Mutating an antibody against a helix-turn-helix protein

The target is a small helix-turn-helix DNA binding domain protein. The site is a helical stretch in its first half, where acidic side chains mix with arginines, alanines and leucines. The binder is an antibody Fv, the paired variable domains of a heavy and a light chain. Every structure and binding effect described here is a computational prediction, not a measurement.

Target sequence: MDDDLKTWLLRNREHRAAALETVEQLDTELTERVQRALQEGRATAAEIADVLGVTRARVYQIRDGRR

Starting antibody: VH: QVQLQQSGPELVRPGVSVKISCKGSGYDLSVQNIHWVKQSHAKSLEWIGVFAALLGETNYNQKFKGRATMTVDKSSSTAYMELARLTSEDSAIYYCARYEYDEYGRGPTVYWGQGTSVTVSS VL: DIVLTQSPASLAVSLGQRATISCRASESYVYRGIDKINWFQQKPGQPPKLLISAASTRLSGVPARFIGSGSGTDFSLNIHPVEEDDTAMYFCQQKRGFPSTFGGGTKLEIK

This is the structural model for those sequences.
């Protein structure tokens, strides 16, 4: 393996790990905000589902920290 | 091998602020998420928050929101955490950390700074 | 906040025996089928060191005698056989809920 390829592979792994952690962080924040919005009556599950482009069932999964 | 080098011990009076630095080497702070963690009495650990470099955003534990400020200086590869209005309860060791593993937990490790001792005394 | 309850707070174990440390979460948060539970070891004067991620994934260079297990709300770290070098504090952490939280820690001593 040449040095250019090795350097690229290592940087790609590093950047991918950071990006995936960032997505996980956004998902964590989404769960918290959805929980709070539903608890406080700021939005319905249907309204959230429409904005996110998902089903109502998926909104409840997000609320519960599920897949 | 320490990849995150933190600033030295701080002895301060109540009511002031401290700004702790965390200098990284060997990785790209323009994309890395830098976490800050407090370790106080009985070695208990508290997550303060994270600076998400890719988003340019900081997410604080609500317990520290309004007192903690996290920034990154990309030109010097240094992350900062400033904690305001210190009390004796803020006396602790403060760590910076970065996680290097995938969503399945595969990867080398979590890299920690060596810690910065902050002592708040009257 | 997700509360992580570690038990016991202190544990004294003879060389070669088994140490078992429990971490119970107040809620079950699973990210894409993965329990986001980390186990850290911390020796005096040092920062924490990651042993186990994703509840059971042992990091490179961590001895096979460290075994993480569990799912949902109940997790454990088993150390068998216990060696002299294992004298340390051990912490669990969850990274799925906001904020991320740590267990109260378990002090392991070799008697």
């Amino acid at each position: 393996m040449d040095d250019d390829l090795k350097t690229w592979l290592l940087r790609n792994r590093e950047h991918r790990a950071a990006a995936l952690e960032t997505v996980e962080q956004l998902d964590t924040e989404l769960t918290e905000r959805v929980q709070r919005a539903l608890q406080e009556g700021r939005a319905t599950a249907a309204e959230i589902a429409d904005v996110l482009g998902v089903t109502r069932a998926r909104v409840y999964q997000i609320r519960d920290g599920r897949r | 091998q320490v990849q995150l080098q933190q600033s030295g011990p701080e002895l301060v009076r109540p009511g002031v602020s401290v700004k702790i630095s965390c200098k990284g080497s060997g990785y790209d702070l323009s994309v890395q998420n830098i976490h800050w963690v407090k370790q106080s009495h009985a070695k208990s650990l508290e997550w303060i928050g994270v600076f998400a470099a890719l988003l340019g955003e900081t997410n604080y534990n609500q317990k520290f929101k309004g007192r903690a400020t996290m920034t990154v200086d990309k030109s010097s590869s240094t992350a900062y955490m400033e904690l305001a209005r210190l009390t004796s309860e803020d006396s602790a060791i403060y760590y910076c950390a970065r996680y290097e593993y995938d969503e399945y937990g595969r990867g080398p490790t979590v890299y920690w700074g060596q810690g910065t001792s902050v002592t708040v005394s009257s | 906040d997700i509360v992580l309850t570690q038990s016991p707070a202190s544990l004294a174990v003879s060389l070669g025996q088994r140490a078992t440390i429990s971490c119970r979460a107040s809620e079950s948060y699973v990210y894409r089928g993965i329990d986001k539970i980390n186990w850290f070891q911390q020796k005096p004067g040092q920062p924490p060191k990651l042993l186990i991620s994703a509840a059971s994934t042992r990091l490179s260079g961590v001895p096979a005698r460290f075994i993480g297990s569990g799912s949902g709300t109940d997790f454990s770290l088993n150390i068998h056989p216990v060696e002299e070098d294992d004298t340390a504090m051990y912490f669990c952490q969850q990274k799925r809920g906001f904020p991320s939280t740590f267990g109260g820690g378990t002090k392991l001593e070799i008697k």

Antibody residues carry H: for the heavy chain or L: for the light chain, numbered sequentially along each, and target residues have no prefix. Each mutant is built on and compared with the template, the best design so far, which is initially the starting antibody.

The mutation H:Q32S is predicted to be harmful. In the template, this CDR-H1 glutamine hydrogen bonds to E14. Serine is also polar but much shorter, so it may be unable to span the gap. The mutant has no reliable modelled pose to confirm that.

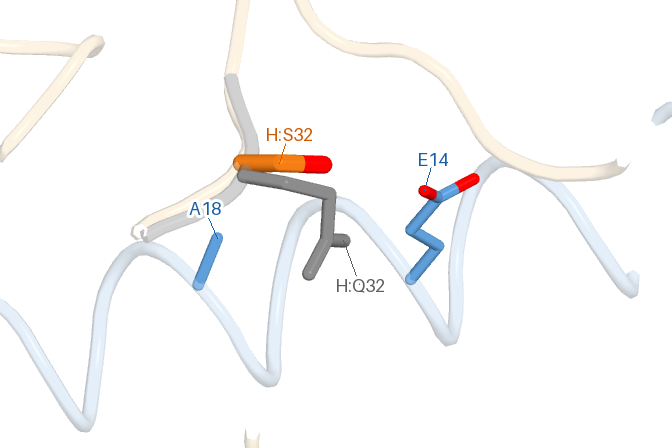
H:Q32S near E14 and A18, with the old side chain in gray, the new one in orange and target residues in blue. Throughout, dashed lines are the polar contacts of just the one model drawn; the text follows the consensus of the predictions, so the two can differ.

With L:Y31F, predicted binding is reduced. The CDR-L1 tyrosine rests against E24 and D27 and hydrogen bonds to D27. Phenylalanine keeps the ring without the hydroxyl, which suggests that this acidic patch needs a polar partner, although the mutant's placement is uncertain.

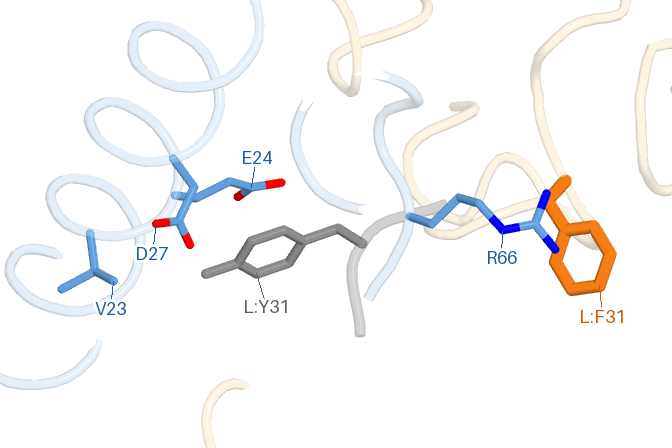
L:Y31F laid onto the template's pose, with V23, E24, D27 and R66.

The combination H:D28N + H:N33F + H:L55Y ranks lower. In the template, H:D28 makes a backbone hydrogen bond to E14, H:N33 hydrogen bonds to E21 and T22, and H:L55 in CDR-H2 lies against T22 and L26. Phenylalanine cannot replace the asparagine's bonds, and tyrosine may crowd the leucine's spot. Without a dependable pose or separate mutants, no single mutation can be blamed.

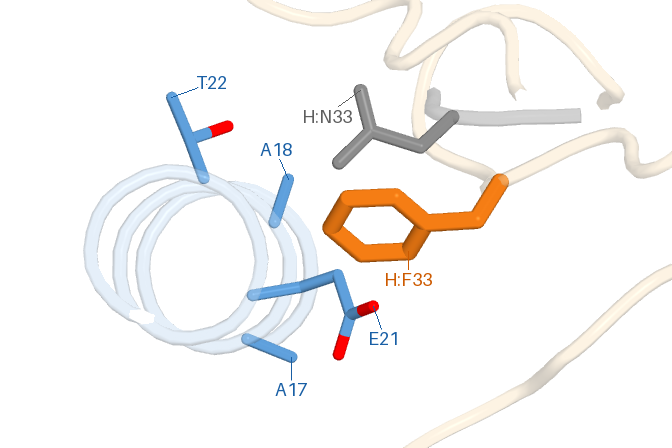
H:N33F with A17, A18, E21 and T22.

L:Y31H + L:R96L is predicted to bind more weakly. Histidine shortens the side chain facing D27, while leucine removes a CDR-L3 arginine that hydrogen bonds to T28 and T31. Either could cost polar contacts, but the model cannot settle where this mutant sits.

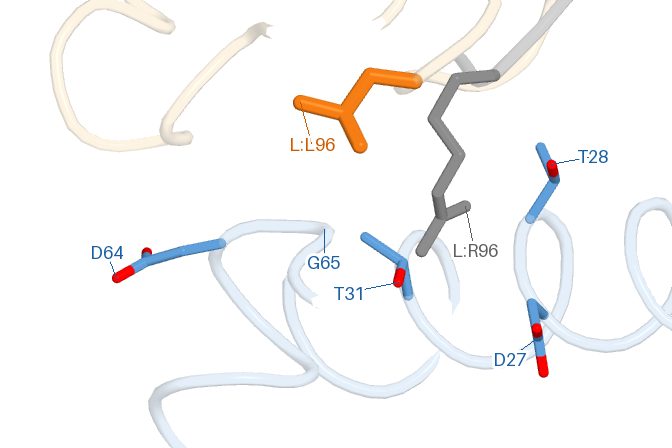
L:R96L with D27, T28, T31, D64 and G65.

H:E103D is predicted to be tolerated, ranking about level with the template. The CDR-H3 glutamate only grazes L20, whereas the aspartate lies against R16 and forms a salt bridge. That brings no clear gain, perhaps because exposed charges are already well served by water. The template stays as it is.

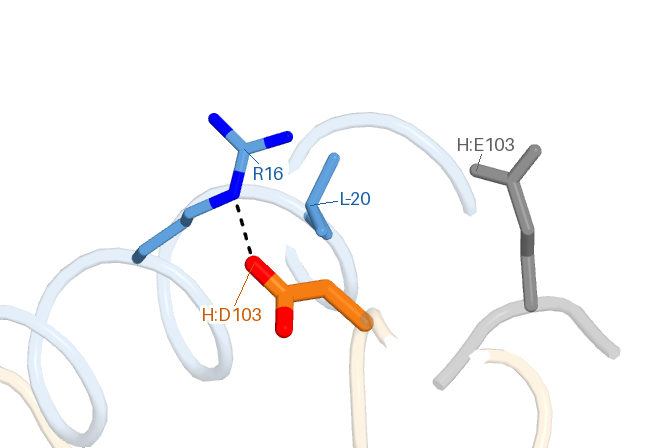
H:E103D with R16 and L20, the old binder laid onto the new pose.

For L:Y31N + L:R32D, the prediction is weaker binding. The first mutation removes the ring lying on E24 and D27. The second reverses the charge of a residue that brushes V23, D27 and R67. An aspartate near D27 could be repelled, though no trustworthy pose is available to check.

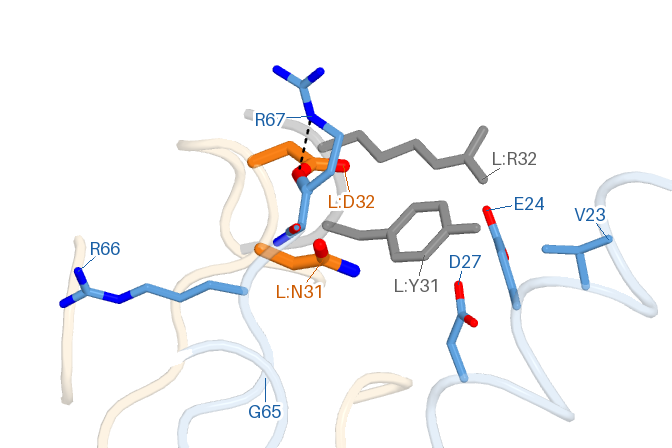
L:Y31N + L:R32D with V23, E24, D27, G65, R66 and R67.

H:V31M + H:E100D + L:F98L is predicted to be helpful and becomes the template. Methionine takes over the valine's packing on H15, and aspartate keeps the salt bridge to R13. In CDR-L3, the phenylalanine lay against E32, while the leucine packs against T28 and E29 and makes a backbone hydrogen bond to E32. Elsewhere, H:N33 gains a bond to the A18 backbone, and the bonds from H:D28 to E14 and L:R96 to T31 disappear. The fit may be better overall, but the credit belongs to the group.

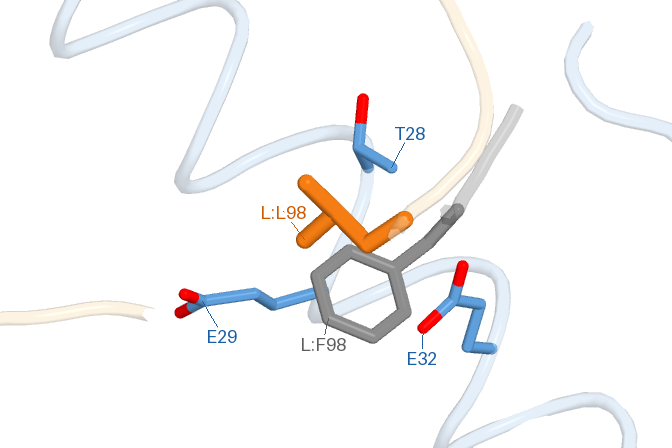
L:F98L with T28, E29 and E32.

H:Y101D is predicted to be damaging. This CDR-H3 tyrosine covers A17 and E21, while aspartate hardly reaches A17. Losing a broad packing surface and putting a negative charge near E21 are both plausible costs. H:D102 gains a salt bridge to R13 and H:Y104 settles against R16, but these do not compensate.

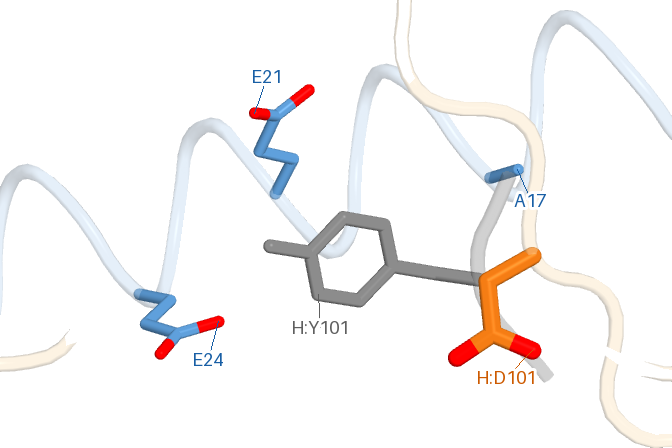
H:Y101D with A17, E21 and E24.

H:Y99R + H:D102A + L:L98Y ranks far lower. H:Y99 and H:D102 make only glancing contact with E21 and L20, respectively, while L:L98 is fitted against T28 and E29. The heavy-chain residues might support the shape of CDR-H3, or tyrosine might fit poorly in the light chain. With no credible pose, the contacts cannot explain so large a drop.

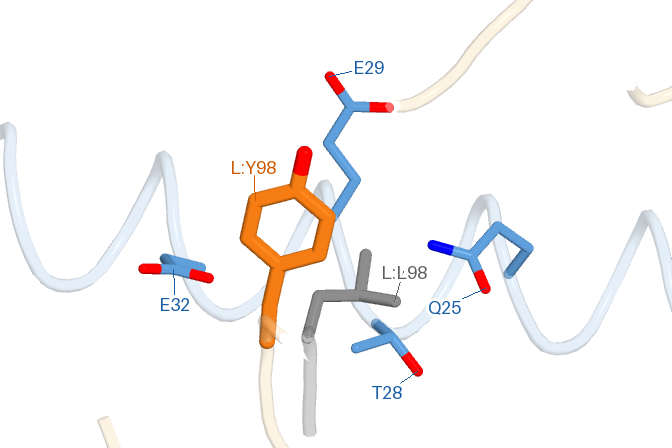
L:L98Y with Q25, T28, E29 and E32.

Predicted binding is sharply reduced by H:H35F + L:R32Q. The histidine hydrogen bonds to E21, which phenylalanine cannot do, and glutamine removes a positive charge lying loosely by V23 and D27. Leaving E21 short of a partner is a reasonable suspect, but the mutations are not separated and the mutant's pose is unresolved.

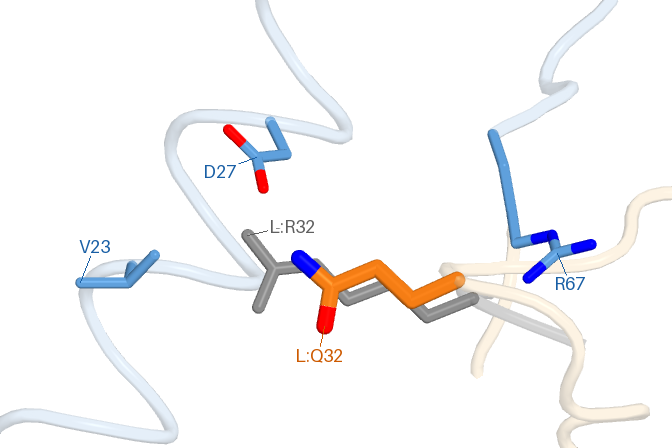
L:R32Q with V23, D27 and R67.

L:K36R + L:P99L is predicted to bind more tightly, and both mutations are carried forward. Arginine preserves the lysine's salt bridge to E24. The proline had no steady target contact, and the leucine just reaches Q25. Larger changes occur around them: L:Y29 gains hydrogen bonds to E24 and T28, and H:R98 packs against E14, while L:R96 loses its bonds to T28 and H:N59 its bond to E29. Replacing a rigid proline may let the interface resettle, though the arginine could also contribute.

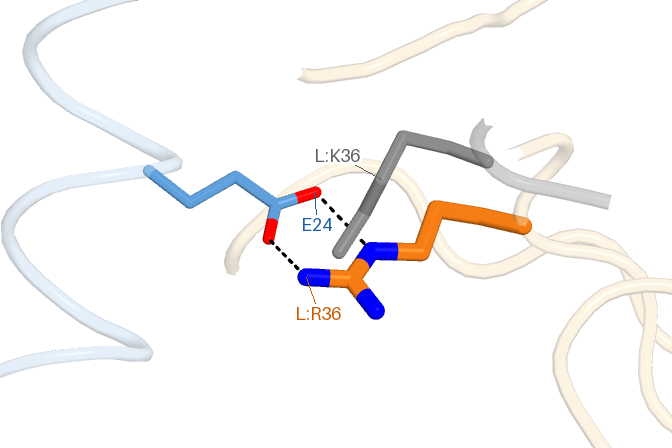
L:K36R with E24.

H:R98L + L:Y31N is predicted to be harmful. The CDR-H3 arginine forms a salt bridge with E14, whereas leucine makes no lasting contact, and the negative H:D100 now sits close to that glutamate. H:E57 similarly approaches E29. The asparagine keeps the hydrogen bond to D27 and the packing on E24, but loses the tyrosine's packing on D27. Poorer charge pairing and reduced packing may both matter.

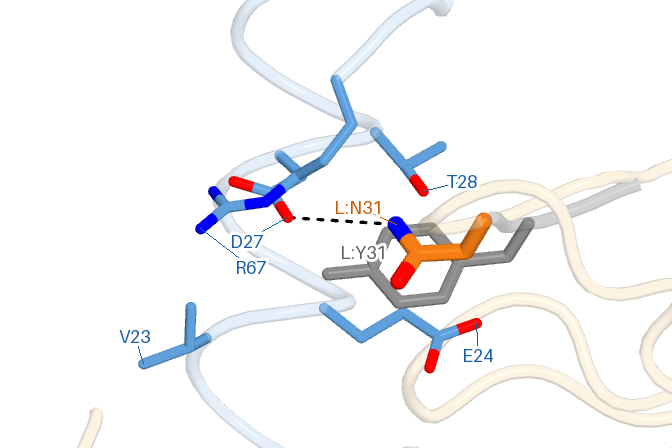
L:Y31N with V23, E24, D27, T28 and R67.

With L:L98F, predicted binding is improved, and this mutant becomes the template. By this stage the leucine has shifted along the helix to lie against E21 and Q25, with a backbone hydrogen bond to Q25. Phenylalanine keeps these contacts and also reaches T22, so the larger ring probably fills the space better. L:Y31 gains packing on R67, while L:Y29 stops packing on T28 and L:G97 loses a backbone bond to E24. This restores the starting residue in new surroundings, a reminder that a mutation inherited from a successful group is not necessarily the best choice.

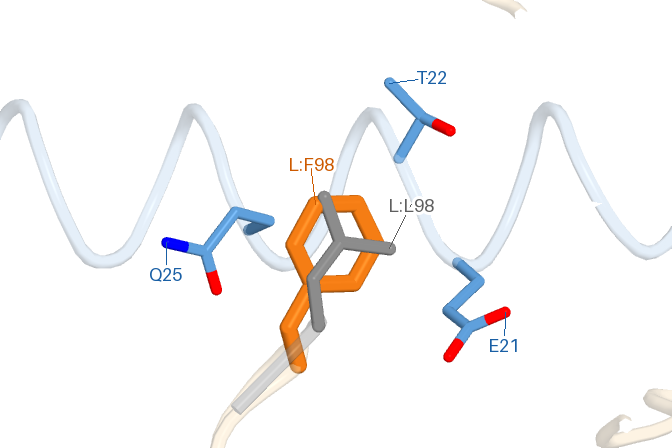
L:L98F with E21, T22 and Q25.

H:A52S leaves predicted binding essentially unchanged and is not kept. The CDR-H2 alanine has no steady contact, and serine only skims T22. H:L54 gains packing on T22 while H:Q32 loses its bond to the E14 backbone, possibly an even trade.

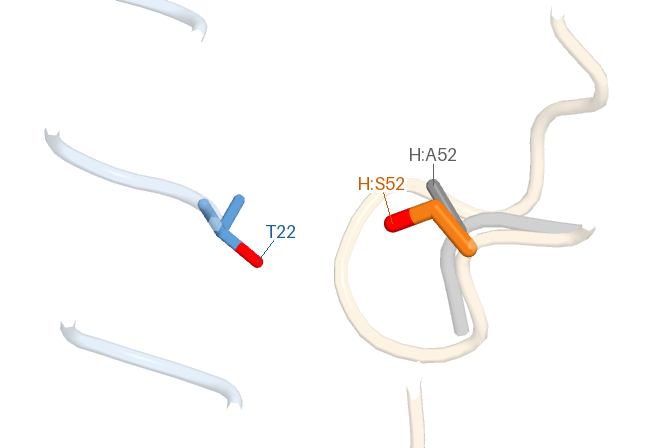
H:A52S with T22.

The mutant H:D102S + L:G97K + L:L99E ranks lower. Serine gives up the aspartate's faint contacts with R13 and R16, lysine packs against Q25 and T28 where glycine was merely close, and glutamate loses the leucine's light touch on Q25. Salt bridges appear from H:E103 to R16 and L:R32 to D27, but H:Q32 loses its hold on E14 and H:E103 its backbone bond to R16. Added negative charge facing an acidic helix, or the loss of a flexible glycine, might outweigh the new pairs.

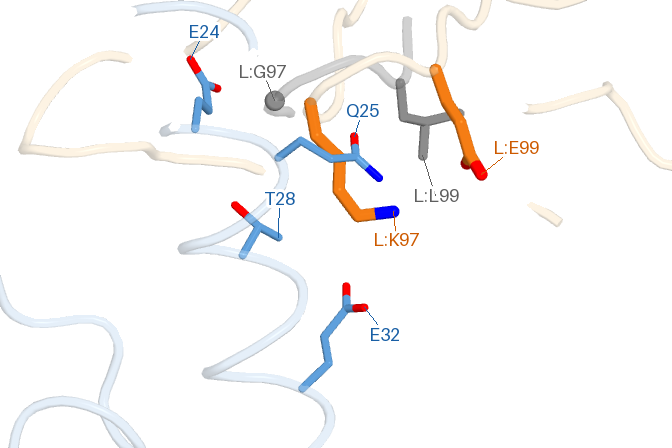
L:G97K + L:L99E with E24, Q25, T28 and E32.

H:N33F + L:R36K is predicted to be severely damaging. Lysine retains the E24 salt bridge. Phenylalanine packs against A18 and E21 but forfeits the asparagine's hydrogen bonds to E21, T22 and the A18 backbone. Its neighbors loosen too, with H:Y27 and H:Q32 losing contacts to E14 and H:M31 leaving H15. This points toward H:N33F, which also appeared in an earlier lower-ranking mutant, although it is never tested alone.

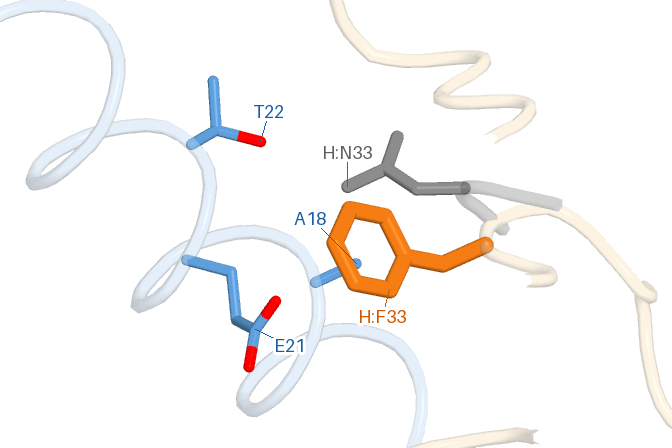
H:N33F with A18, E21 and T22.

The best design overall is the template reached with L:L98F. It differs from the start by H:V31M + H:E100D + L:K36R + L:P99L and ranks far higher, with moderate confidence in its predicted interface.

Final antibody: VH: QVQLQQSGPELVRPGVSVKISCKGSGYDLSMQNIHWVKQSHAKSLEWIGVFAALLGETNYNQKFKGRATMTVDKSSSTAYMELARLTSEDSAIYYCARYDYDEYGRGPTVYWGQGTSVTVSS VL: DIVLTQSPASLAVSLGQRATISCRASESYVYRGIDRINWFQQKPGQPPKLLISAASTRLSGVPARFIGSGSGTDFSLNIHPVEEDDTAMYFCQQKRGFLSTFGGGTKLEIK

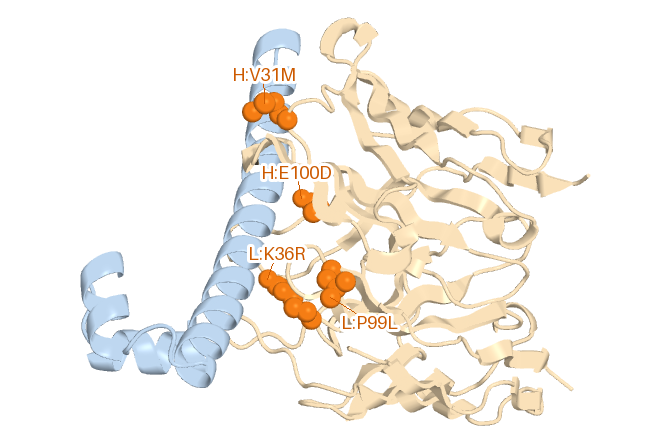
The final complex, with the target in pale blue, the binder in pale orange and side chains that differ from the start as orange spheres.

For this target, the predictions favor a binder that gives the helix's acidic residues polar or positive partners. E21 is central, met by hydrogen bonds from H:N33 and H:H35 and a salt bridge from L:K95. E14 pairs with the long polar H:Q32 and the positive H:R98, while E24 pairs with L:R36 and L:Y29. D27 suits the ring and hydroxyl of L:Y31, and the basic R13 takes an acidic side chain at H:100.

Around those bonds, the modelled interface favors broad packing: H:Y101 over A17, L20 and E21, L:F98 over E21, T22 and Q25, H:M31 on H15, and leucines at H:54 and H:55 along A18, A19, T22 and L26. The predictions argue against shortening H:Q32, removing the L:Y31 hydroxyl or replacing H:Y101 with aspartate. Less directly, since the evidence comes from combined mutations, they discourage nonpolar replacements for the partners of E21 and E14. An extra salt bridge to R16 does not by itself improve predicted binding.